Antibody Fv variants against LSm6

The target is the U6 snRNA-associated Sm-like protein LSm6, a subunit of the ring-shaped LSm complexes that bind RNA in eukaryotes.

Target sequence: MSLRKQTPSDFLKQIGRPVVVKLNSGVDYRGVLACLDGYMNIALEQTEEYVNGQLKNKYGDAFIRGNNVLYISTQKRRM

The site spans strand, loop and helix residues, and the binder is an antibody Fv made of heavy and light variable domains.

Starting design: VH: EVQLVESGGGLVQPGGSLRLSCAASGFTLSITIINWVRQAPGKGLEWVGEIIVLRHSSTTHYAESVKGRFTISRDDSKNSLYLQMNSLKTEDTAVYYCARANQRYYDDSDPDDRKDPWGQGTTVTVSS VL: DIVMTQTPLSLSVTPGQPASISCKSSQSLLSLGQKAALNWVLQKPGQSPQRLIYEASKRDSGVPDRFSGSGSGTDFTLKISRVEAEDVGVYYCMQGYQRLTFGQGTKLEIK

Computed backbone of the complex, before any changes:
Amino acid sequence: MSLRKQTPSDFLKQIGRPVVVKLNSGVDYRGVLACLDGYMNIALEQTEEYVNGQLKNKYGDAFIRGNNVLYISTQKRRM
Amino acid sequence: EVQLVESGGGLVQPGGSLRLSCAASGFTLSITIINWVRQAPGKGLEWVGEIIVLRHSSTTHYAESVKGRFTISRDDSKNSLYLQMNSLKTEDTAVYYCARANQRYYDDSDPDDRKDPWGQGTTVTVSS
Amino acid sequence: DIVMTQTPLSLSVTPGQPASISCKSSQSLLSLGQKAALNWVLQKPGQSPQRLIYEASKRDSGVPDRFSGSGSGTDFTLKISRVEAEDVGVYYCMQGYQRLTFGQGTKLEIK
Repeated sequence: MSLRKQTPSDFLKQIGRPVVVKLNSGVDYRGVLACLDGYMNIALEQTEEYVNGQLKNKYGDAFIRGNNVLYISTQKRRM
Repeated sequence: EVQLVESGGGLVQPGGSLRLSCAASGFTLSITIINWVRQAPGKGLEWVGEIIVLRHSSTTHYAESVKGRFTISRDDSKNSLYLQMNSLKTEDTAVYYCARANQRYYDDSDPDDRKDPWGQGTTVTVSS
Repeated sequence: DIVMTQTPLSLSVTPGQPASISCKSSQSLLSLGQKAALNWVLQKPGQSPQRLIYEASKRDSGVPDRFSGSGSGTDFTLKISRVEAEDVGVYYCMQGYQRLTFGQGTKLEIK
């Protein structure tokens, strides 16, 4: 079974849920997925920026242009 | 249905100011990108700036030719955006459009999410 | 900024004949989902611009099927299989991948 490429439709059900957005630069953004479009432009809320595993900044709303996105993953719950 | 309507254009002297409006109907300005684009007489389309409207904030970016002179703002109570143009120059003479680029939600089953409307334009003339 | 280069800048076509417009971007317009953020816009005489094609190849509602878009990455083409008088105007490619940038425009005229 081959791995499927990520598409915007794979994440429509994740709107309102925590995600991790990895940028081509290696920076991670963790937040609640507010919106995405067909070009992988992403709006996040309650956003945290991580660099080399360290929290560097906290934002409210953030917008990430799709050309900078390497991948999106579902943020695991801690329970 | 989904529409953008510009207004507020007119004749103004160099150094003057003018505020354009972009009224949205058929959708709420929420988590969307709206662009201002202008077209000088007989010329092509030129990007002026954008506002990225988020739920609790917004971010703006401007072309170098207008940076420091133009400001985009939002008025949620009127579902509208404004382009405040200060220190106007003759080279700012153009038809100004607002346009929605990049839908904030991609869904082929919802045709309103795929619309990227342009307004009809409003004319700004800067001359003595 | 992403530079968009259109060719030709002017095109004169006999009615019923095909037309082809090329657009090249200075960098790839493919997103992670492999959709190109390339639009074709038509501005008819005296009118505002209106989108014809989005995602390089998808026609907007109401656009005749004689219009087709193709291409990926950096090279894109708009084709009109049979030009009609109503197709006169200026065609722009534009990218929505970053801040909007436009090609120079291609003026289509009828011979």

The site's strand residues include A34 to D37, A43, E45 and D61 to F63. Loops supply K5, G38, Y39 and R65, among others, while P8, S9, L12 and N67 are helical. Target residues carry no prefix; binder residues take H: for the heavy chain or L: for the light, numbered sequentially along each chain.

All structures and outcomes here are predictions from a model, and none has been checked by experiment. Each trial alters the baseline, meaning the best design so far, and is compared with it.

What would you expect if H:I31Y were made in CDR-H1 of the starting design?

Prediction: Expect stronger binding. The isoleucine touches only C35, whereas the tyrosine lies against A34, C35 and A43 and forms a hydrogen bond with E45. A broad ring with a polar tip seems to suit this strand surface, even though H:H56 loses some of its contact with D61. The baseline now includes H:I31Y.

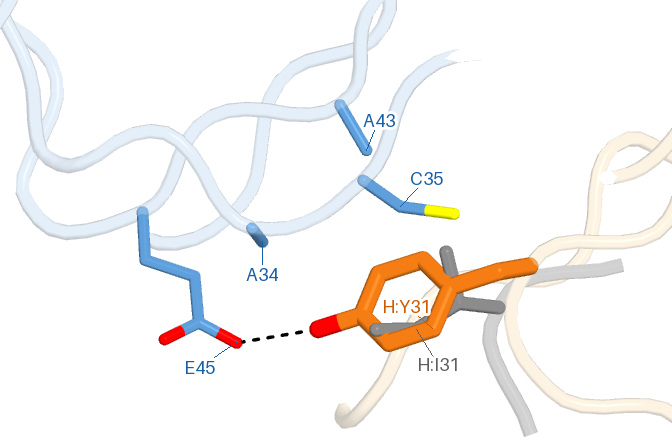
H:I31Y with the old side chain in gray, the new one in orange and target residues A34, C35, A43 and E45 in blue. Throughout, dashed lines are the polar contacts of just the one model drawn; the text counts only contacts that most of the models share.

What is the consequence for binding of H:N102A, in CDR-H3?

Prediction: Essentially unaltered binding. The asparagine rests against Y39, and the smaller alanine keeps no lasting contact with the target. That contact therefore appears to contribute little. The baseline keeps its asparagine.

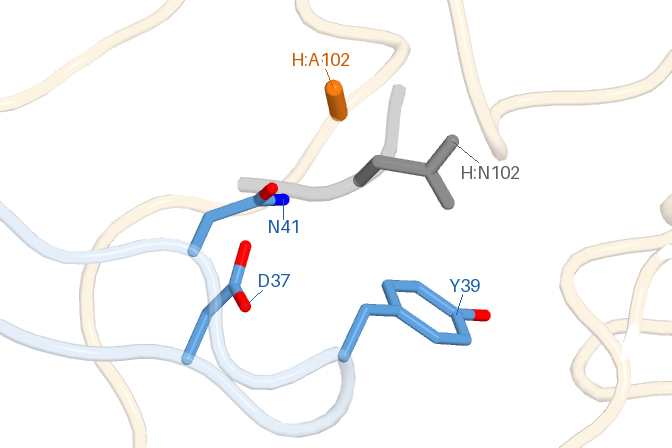
H:N102A shown with target residues D37, Y39 and N41.

How does H:Y31V, back in CDR-H1, stack up against the baseline?

Prediction: Far behind it. The variant cannot be placed reliably on the target, so its contacts are unknown. Valine is probably too short to cover A34, C35 and A43, and it has no hydroxyl to offer E45. The tyrosine stays.

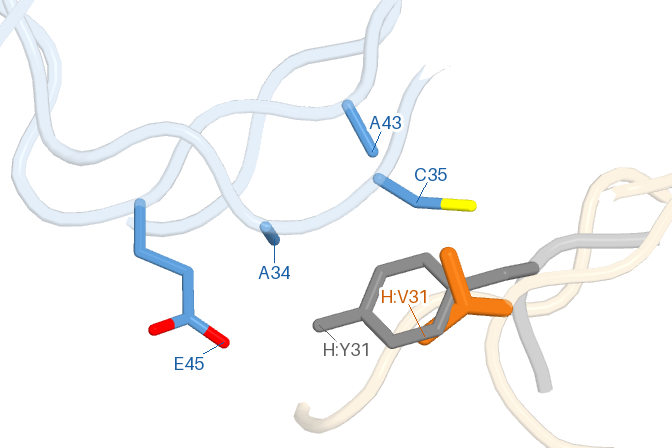
H:Y31V shown with target residues A34, C35, A43 and E45.

What, if anything, would H:I33Q in CDR-H1 and L:Y97N in CDR-L3 together do to binding?

Prediction: Probably weaken it. H:I33 sits against F63 and L:Y97 against N67, but the glutamine only grazes N41, F63 and R65, and the asparagine only grazes R65 and N67. The backbone hydrogen bond from H:Y105 to L36 also disappears, as does the contact of L:S31 with Y39. Polar amides may fill these spaces poorly, though neither substitution can be blamed alone. Both are dropped.

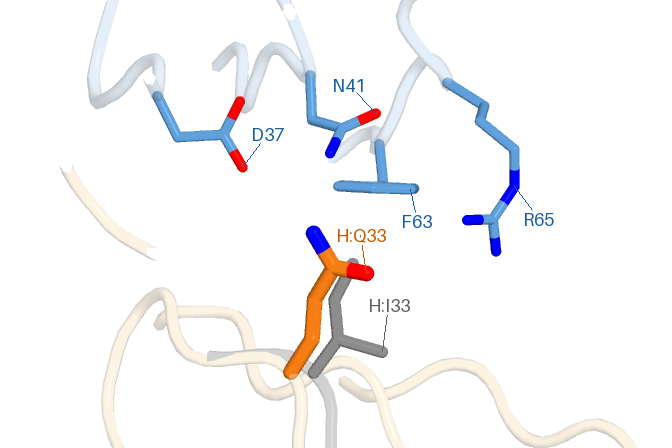
H:I33Q shown with target residues D37, N41, F63 and R65.

True or false: combining H:I52G in CDR-H2 with H:R104Y in CDR-H3 makes a weaker binder?

Prediction: True, it becomes much weaker. In the baseline, H:I52 presses on F63 while H:R104 merely brushes L36 and D37. The variant has no dependable modelled position to compare. Glycine removes a hydrophobic side chain and may loosen the loop, but this trial alone cannot separate the two substitutions. The baseline stands.

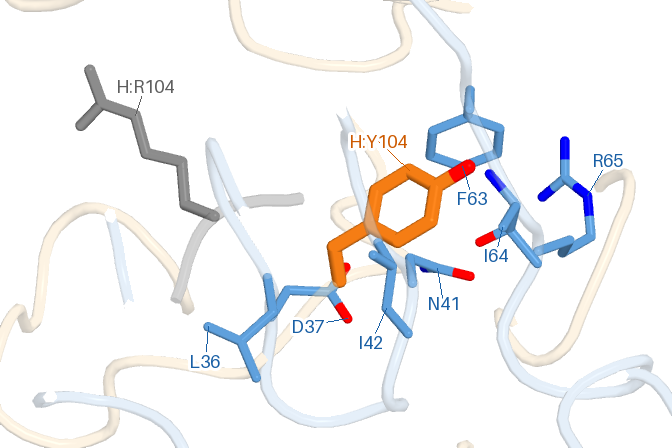
H:R104Y, with the variant laid onto the earlier design's pose, near target residues including L36, D37, F63 and R65.

What would you expect from L:Q34G, in CDR-L1?

Prediction: Expect roughly unchanged binding. The glutamine leans on K5, and glycine gives up that contact. K5 is a flexible side chain in a loop near the target's N terminus, which may be why losing it costs so little. The substitution is not kept.

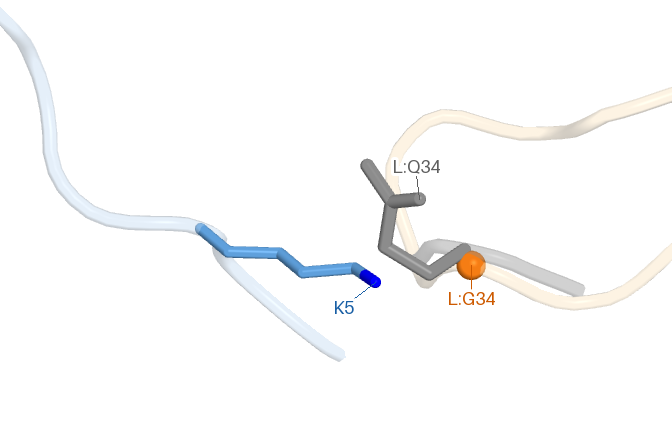
L:Q34G shown with target residue K5.

How would you sum up the effect of L:Q34W at the same position?

Prediction: Binding stays about the same. Tryptophan retains the contact with K5 and spreads onto T7 and P8. Since neither removing nor enlarging the side chain makes much difference, this part of the site seems to offer little reward for extra coverage. L:Q34 remains.

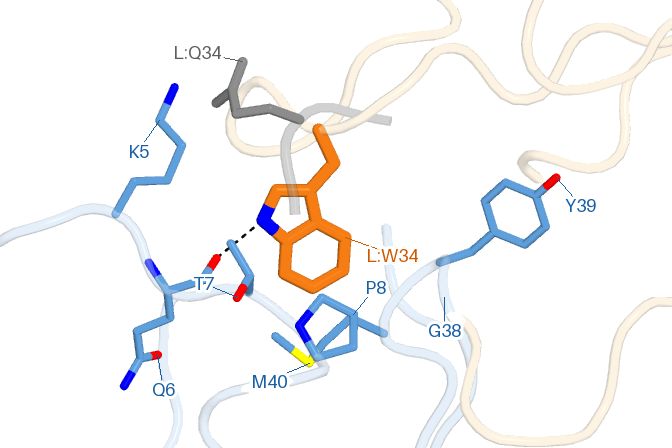
L:Q34W shown with target residues K5 to P8 and G38 to M40.

How does H:Y106H, in CDR-H3, compare with the baseline on binding?

Prediction: Roughly level. The tyrosine lies on G38, whereas the histidine just skims L12, and neighbouring H:Y105 picks up a contact with S9. The loop may adjust enough to offset the smaller ring. The baseline is unchanged.

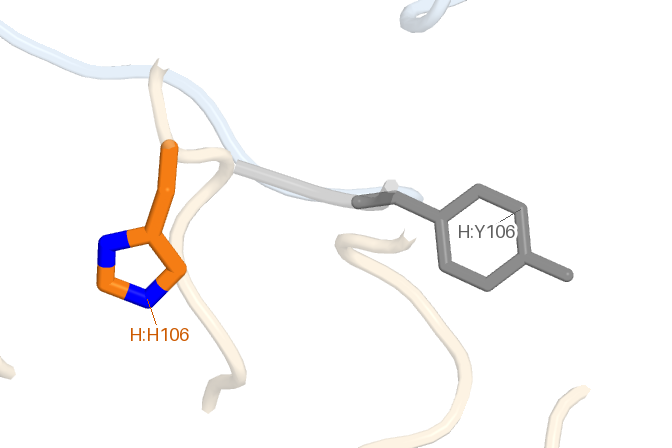
H:Y106H, with the old binder laid onto the new pose and no target residue close enough to be drawn.

What would you expect H:H56K, in CDR-H2, to do to the strength of binding?

Prediction: Probably nothing. Histidine and lysine each make a backbone hydrogen bond to D61. The new positive charge might seem a match for that aspartate, but no salt bridge appears, and the preserved bond plausibly explains the tie. The histidine is retained.

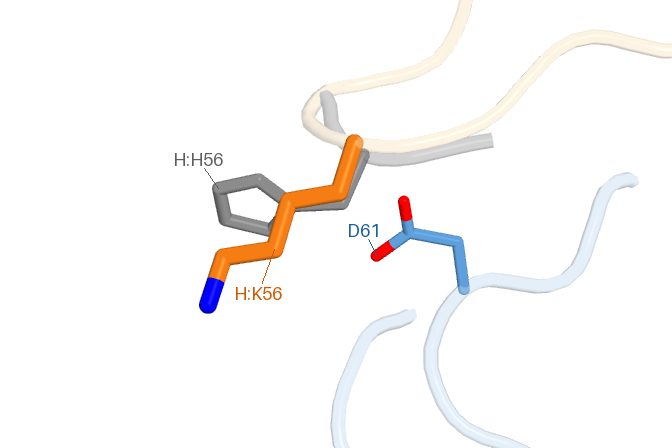
H:H56K shown with target residue D61.

True or false: H:L54F, also in CDR-H2, weakens binding?

Prediction: True, and by a wide margin. The leucine fits against the strand formed by D61, A62 and F63. With phenylalanine, no trustworthy arrangement of the complex emerges. The larger, rigid ring may not fit where the branched leucine does, although there are no new contacts to confirm this. H:L54 stays.

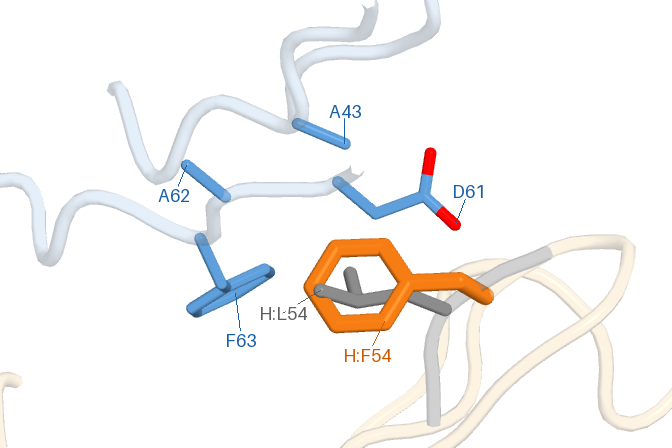
H:L54F shown with target residues A43, D61, A62 and F63.

What would you expect if L:A36N were introduced into CDR-L1?

Prediction: Expect much the same binding. Alanine and asparagine both make only glancing contact with Y39, so the added amide apparently finds neither a partner nor an obstacle. The baseline keeps the alanine.

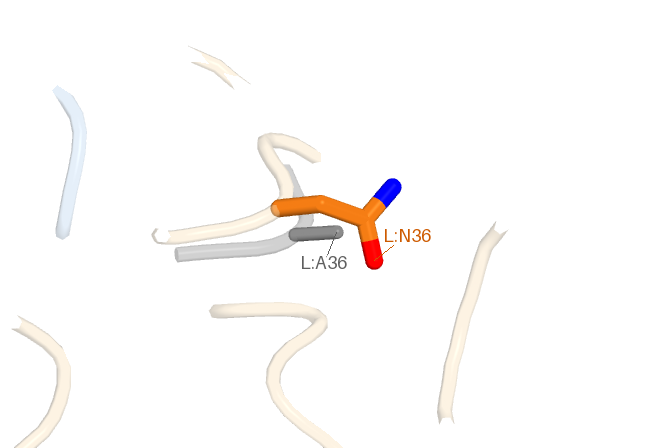
L:A36N, with no target residue near enough to be drawn.

What does H:R104Y in CDR-H3, made on its own, mean for binding?

Prediction: Little change. The arginine hardly reaches L36 and D37, while the tyrosine settles against C35, L36, A43 and F63. The contacts do not explain why this brings no gain, and the substitution is not adopted. Its neutrality does point to H:I52G as the likely cause of the large loss when the two are combined.

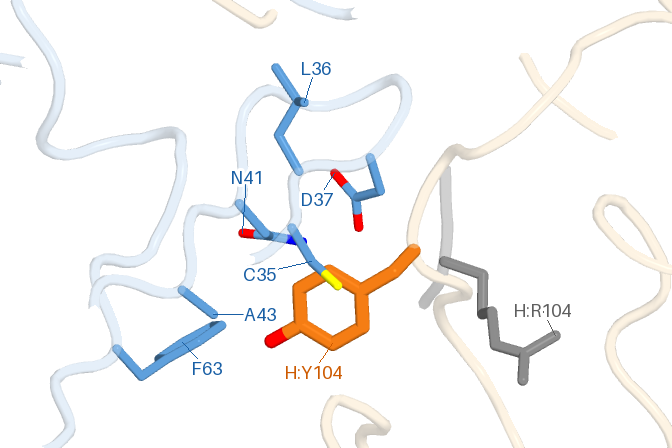
H:R104Y shown with target residues including C35, L36, A43 and F63.

Where does H:Q103L, one position earlier in CDR-H3, stand against the baseline?

Prediction: Far ahead of it. The glutamine scarcely meets D37, whereas the leucine rests on F63 and its backbone forms a hydrogen bond with the backbone of D37. A nonpolar side chain likely suits the aromatic ring and helps seat the loop along the target's strand. H:Q103L joins H:I31Y in the baseline.

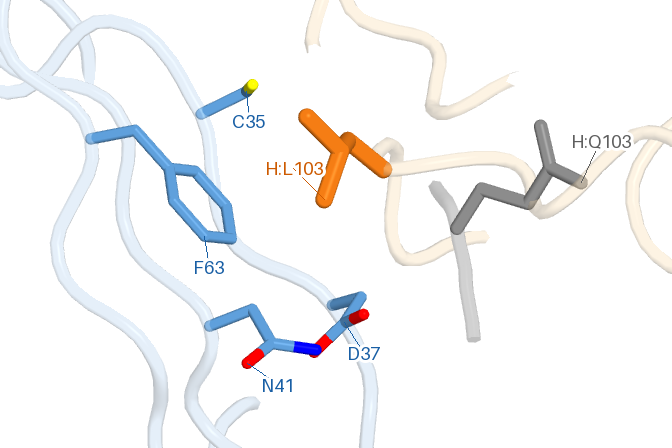
H:Q103L shown with target residues C35, D37, N41 and F63.

What, if anything, would H:I52M in CDR-H2 do to binding?

Prediction: Probably weaken it greatly. Methionine contacts F63 as isoleucine does, and H:R55 even gains a backbone hydrogen bond to D61, so the contacts do not account for the loss. The position may need isoleucine's compact, branched shape, which both methionine and glycine lack. H:I52 is retained.

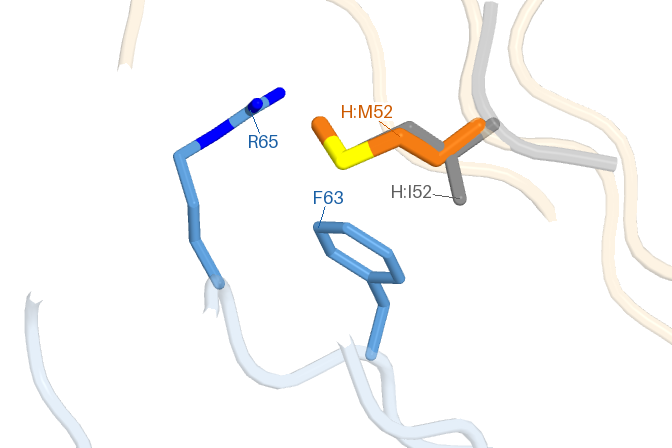
H:I52M shown with target residues F63 and R65.

True or false: H:I33F in CDR-H1 together with H:Y105N in CDR-H3 gives a weaker binder?

Prediction: True, it becomes weaker. The phenylalanine keeps the isoleucine's contact with F63 and adds N41. H:Y105 covers P8, S9, L12, D37 and G38 and pairs its backbone with L36, but the asparagine only brushes I15, A34, C35 and L36. H:Y106 takes over the L36 bond, H:L103 reaches N41, and H:R55 gains a backbone hydrogen bond to D61. Losing the tyrosine's broad coverage may outweigh these gains, though neither substitution is tested alone. Neither is kept.

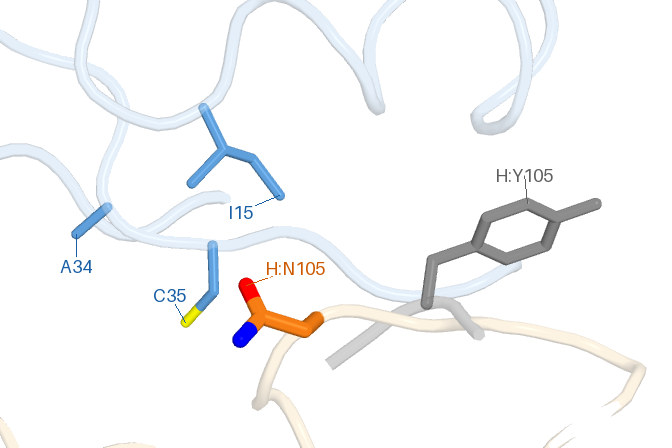
H:Y105N, with the old binder laid onto the new pose, near target residues I15, A34 and C35.

What would you expect from H:I33R, in CDR-H1?

Prediction: Expect weaker binding. Arginine still reaches F63, as isoleucine does, but it brings a positive charge close to R65. Repulsion is a plausible cause, and a new contact between L:Q98 and N67 does not appear to compensate. The baseline keeps H:I33.

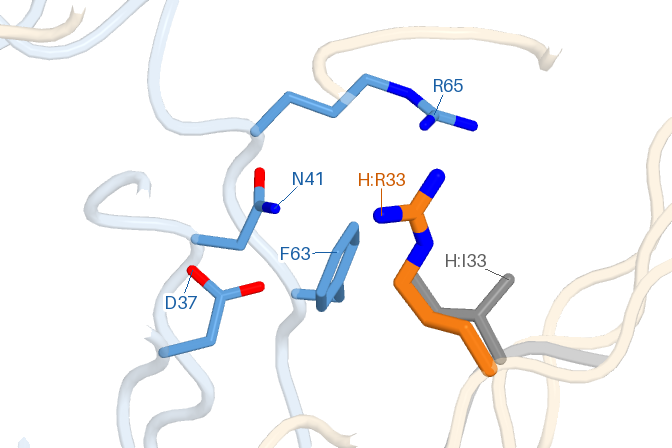
H:I33R shown with target residues D37, N41, F63 and R65.

What is the combined effect on binding of L:G96L and L:R99F, both in CDR-L3?

Prediction: Enhanced binding. Neither original residue engages the target consistently. The leucine now lies against Y39 and the phenylalanine against R65. Leucine may fill space beside the tyrosine ring, and an aromatic ring is generally a better neighbour for arginine than another positive charge, but their separate shares are unknown. Both are carried forward.

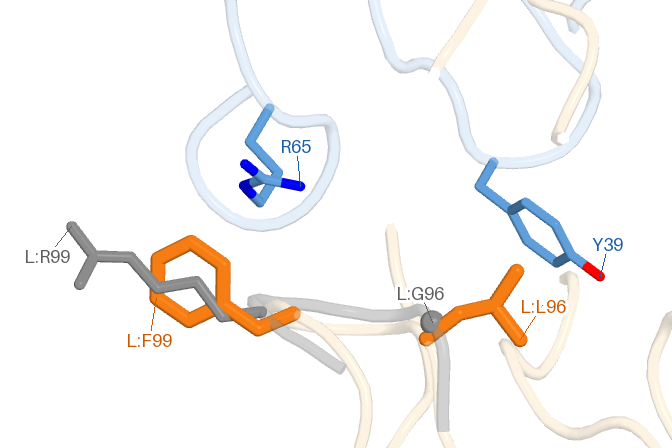
L:G96L and L:R99F shown with target residues Y39 and R65.

The best design overall carries H:I31Y, H:Q103L, L:G96L and L:R99F, and it is predicted to bind far better than the starting design.

Final design: VH: EVQLVESGGGLVQPGGSLRLSCAASGFTLSYTIINWVRQAPGKGLEWVGEIIVLRHSSTTHYAESVKGRFTISRDDSKNSLYLQMNSLKTEDTAVYYCARANLRYYDDSDPDDRKDPWGQGTTVTVSS VL: DIVMTQTPLSLSVTPGQPASISCKSSQSLLSLGQKAALNWVLQKPGQSPQRLIYEASKRDSGVPDRFSGSGSGTDFTLKISRVEAEDVGVYYCMQLYQFLTFGQGTKLEIK

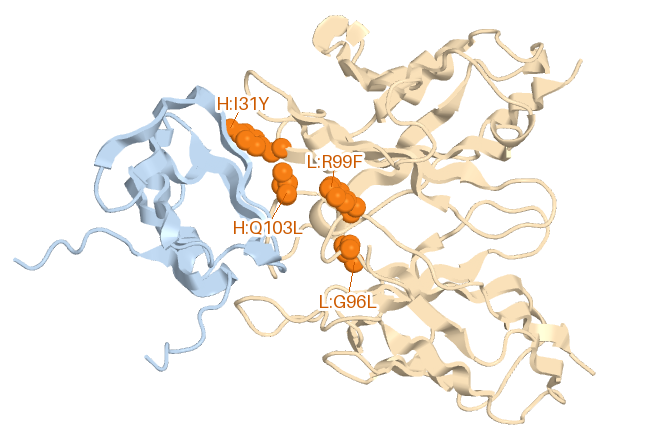
The whole final complex, with the target in pale blue, the binder in pale orange and the side chains that differ from the start as orange spheres.

Against LSm6, the predictions favor branched aliphatic side chains on and around F63: isoleucine at H:33 and H:52, and leucine at H:54 and H:103. They also favor tyrosine at H:31, covering A34, C35 and A43 while bonding to E45. In the final model, CDR-H3 pairs with the backbone of L36 through H:L103 and H:Y105, and that tyrosine also covers P8, S9, D37 and G38. On the light chain, leucine at L:96 and phenylalanine at L:99 are favored as a pair, facing Y39 and R65. Salt bridges from H:E50 to R65 and from H:R55 to E45 appear in both the starting and final models, although no trial probes them.

The substitutions tried at H:56, H:102, H:104, H:106, L:34 and L:36 make little computed difference on their own, even when they add contacts. The predictions argue against a small side chain at H:31, an aromatic ring at H:54, methionine and probably glycine at H:52, and a positive charge at H:33 beside R65. With less certainty, because those substitutions come in pairs, they also discourage trading the tyrosines at H:105 and L:97 for asparagine.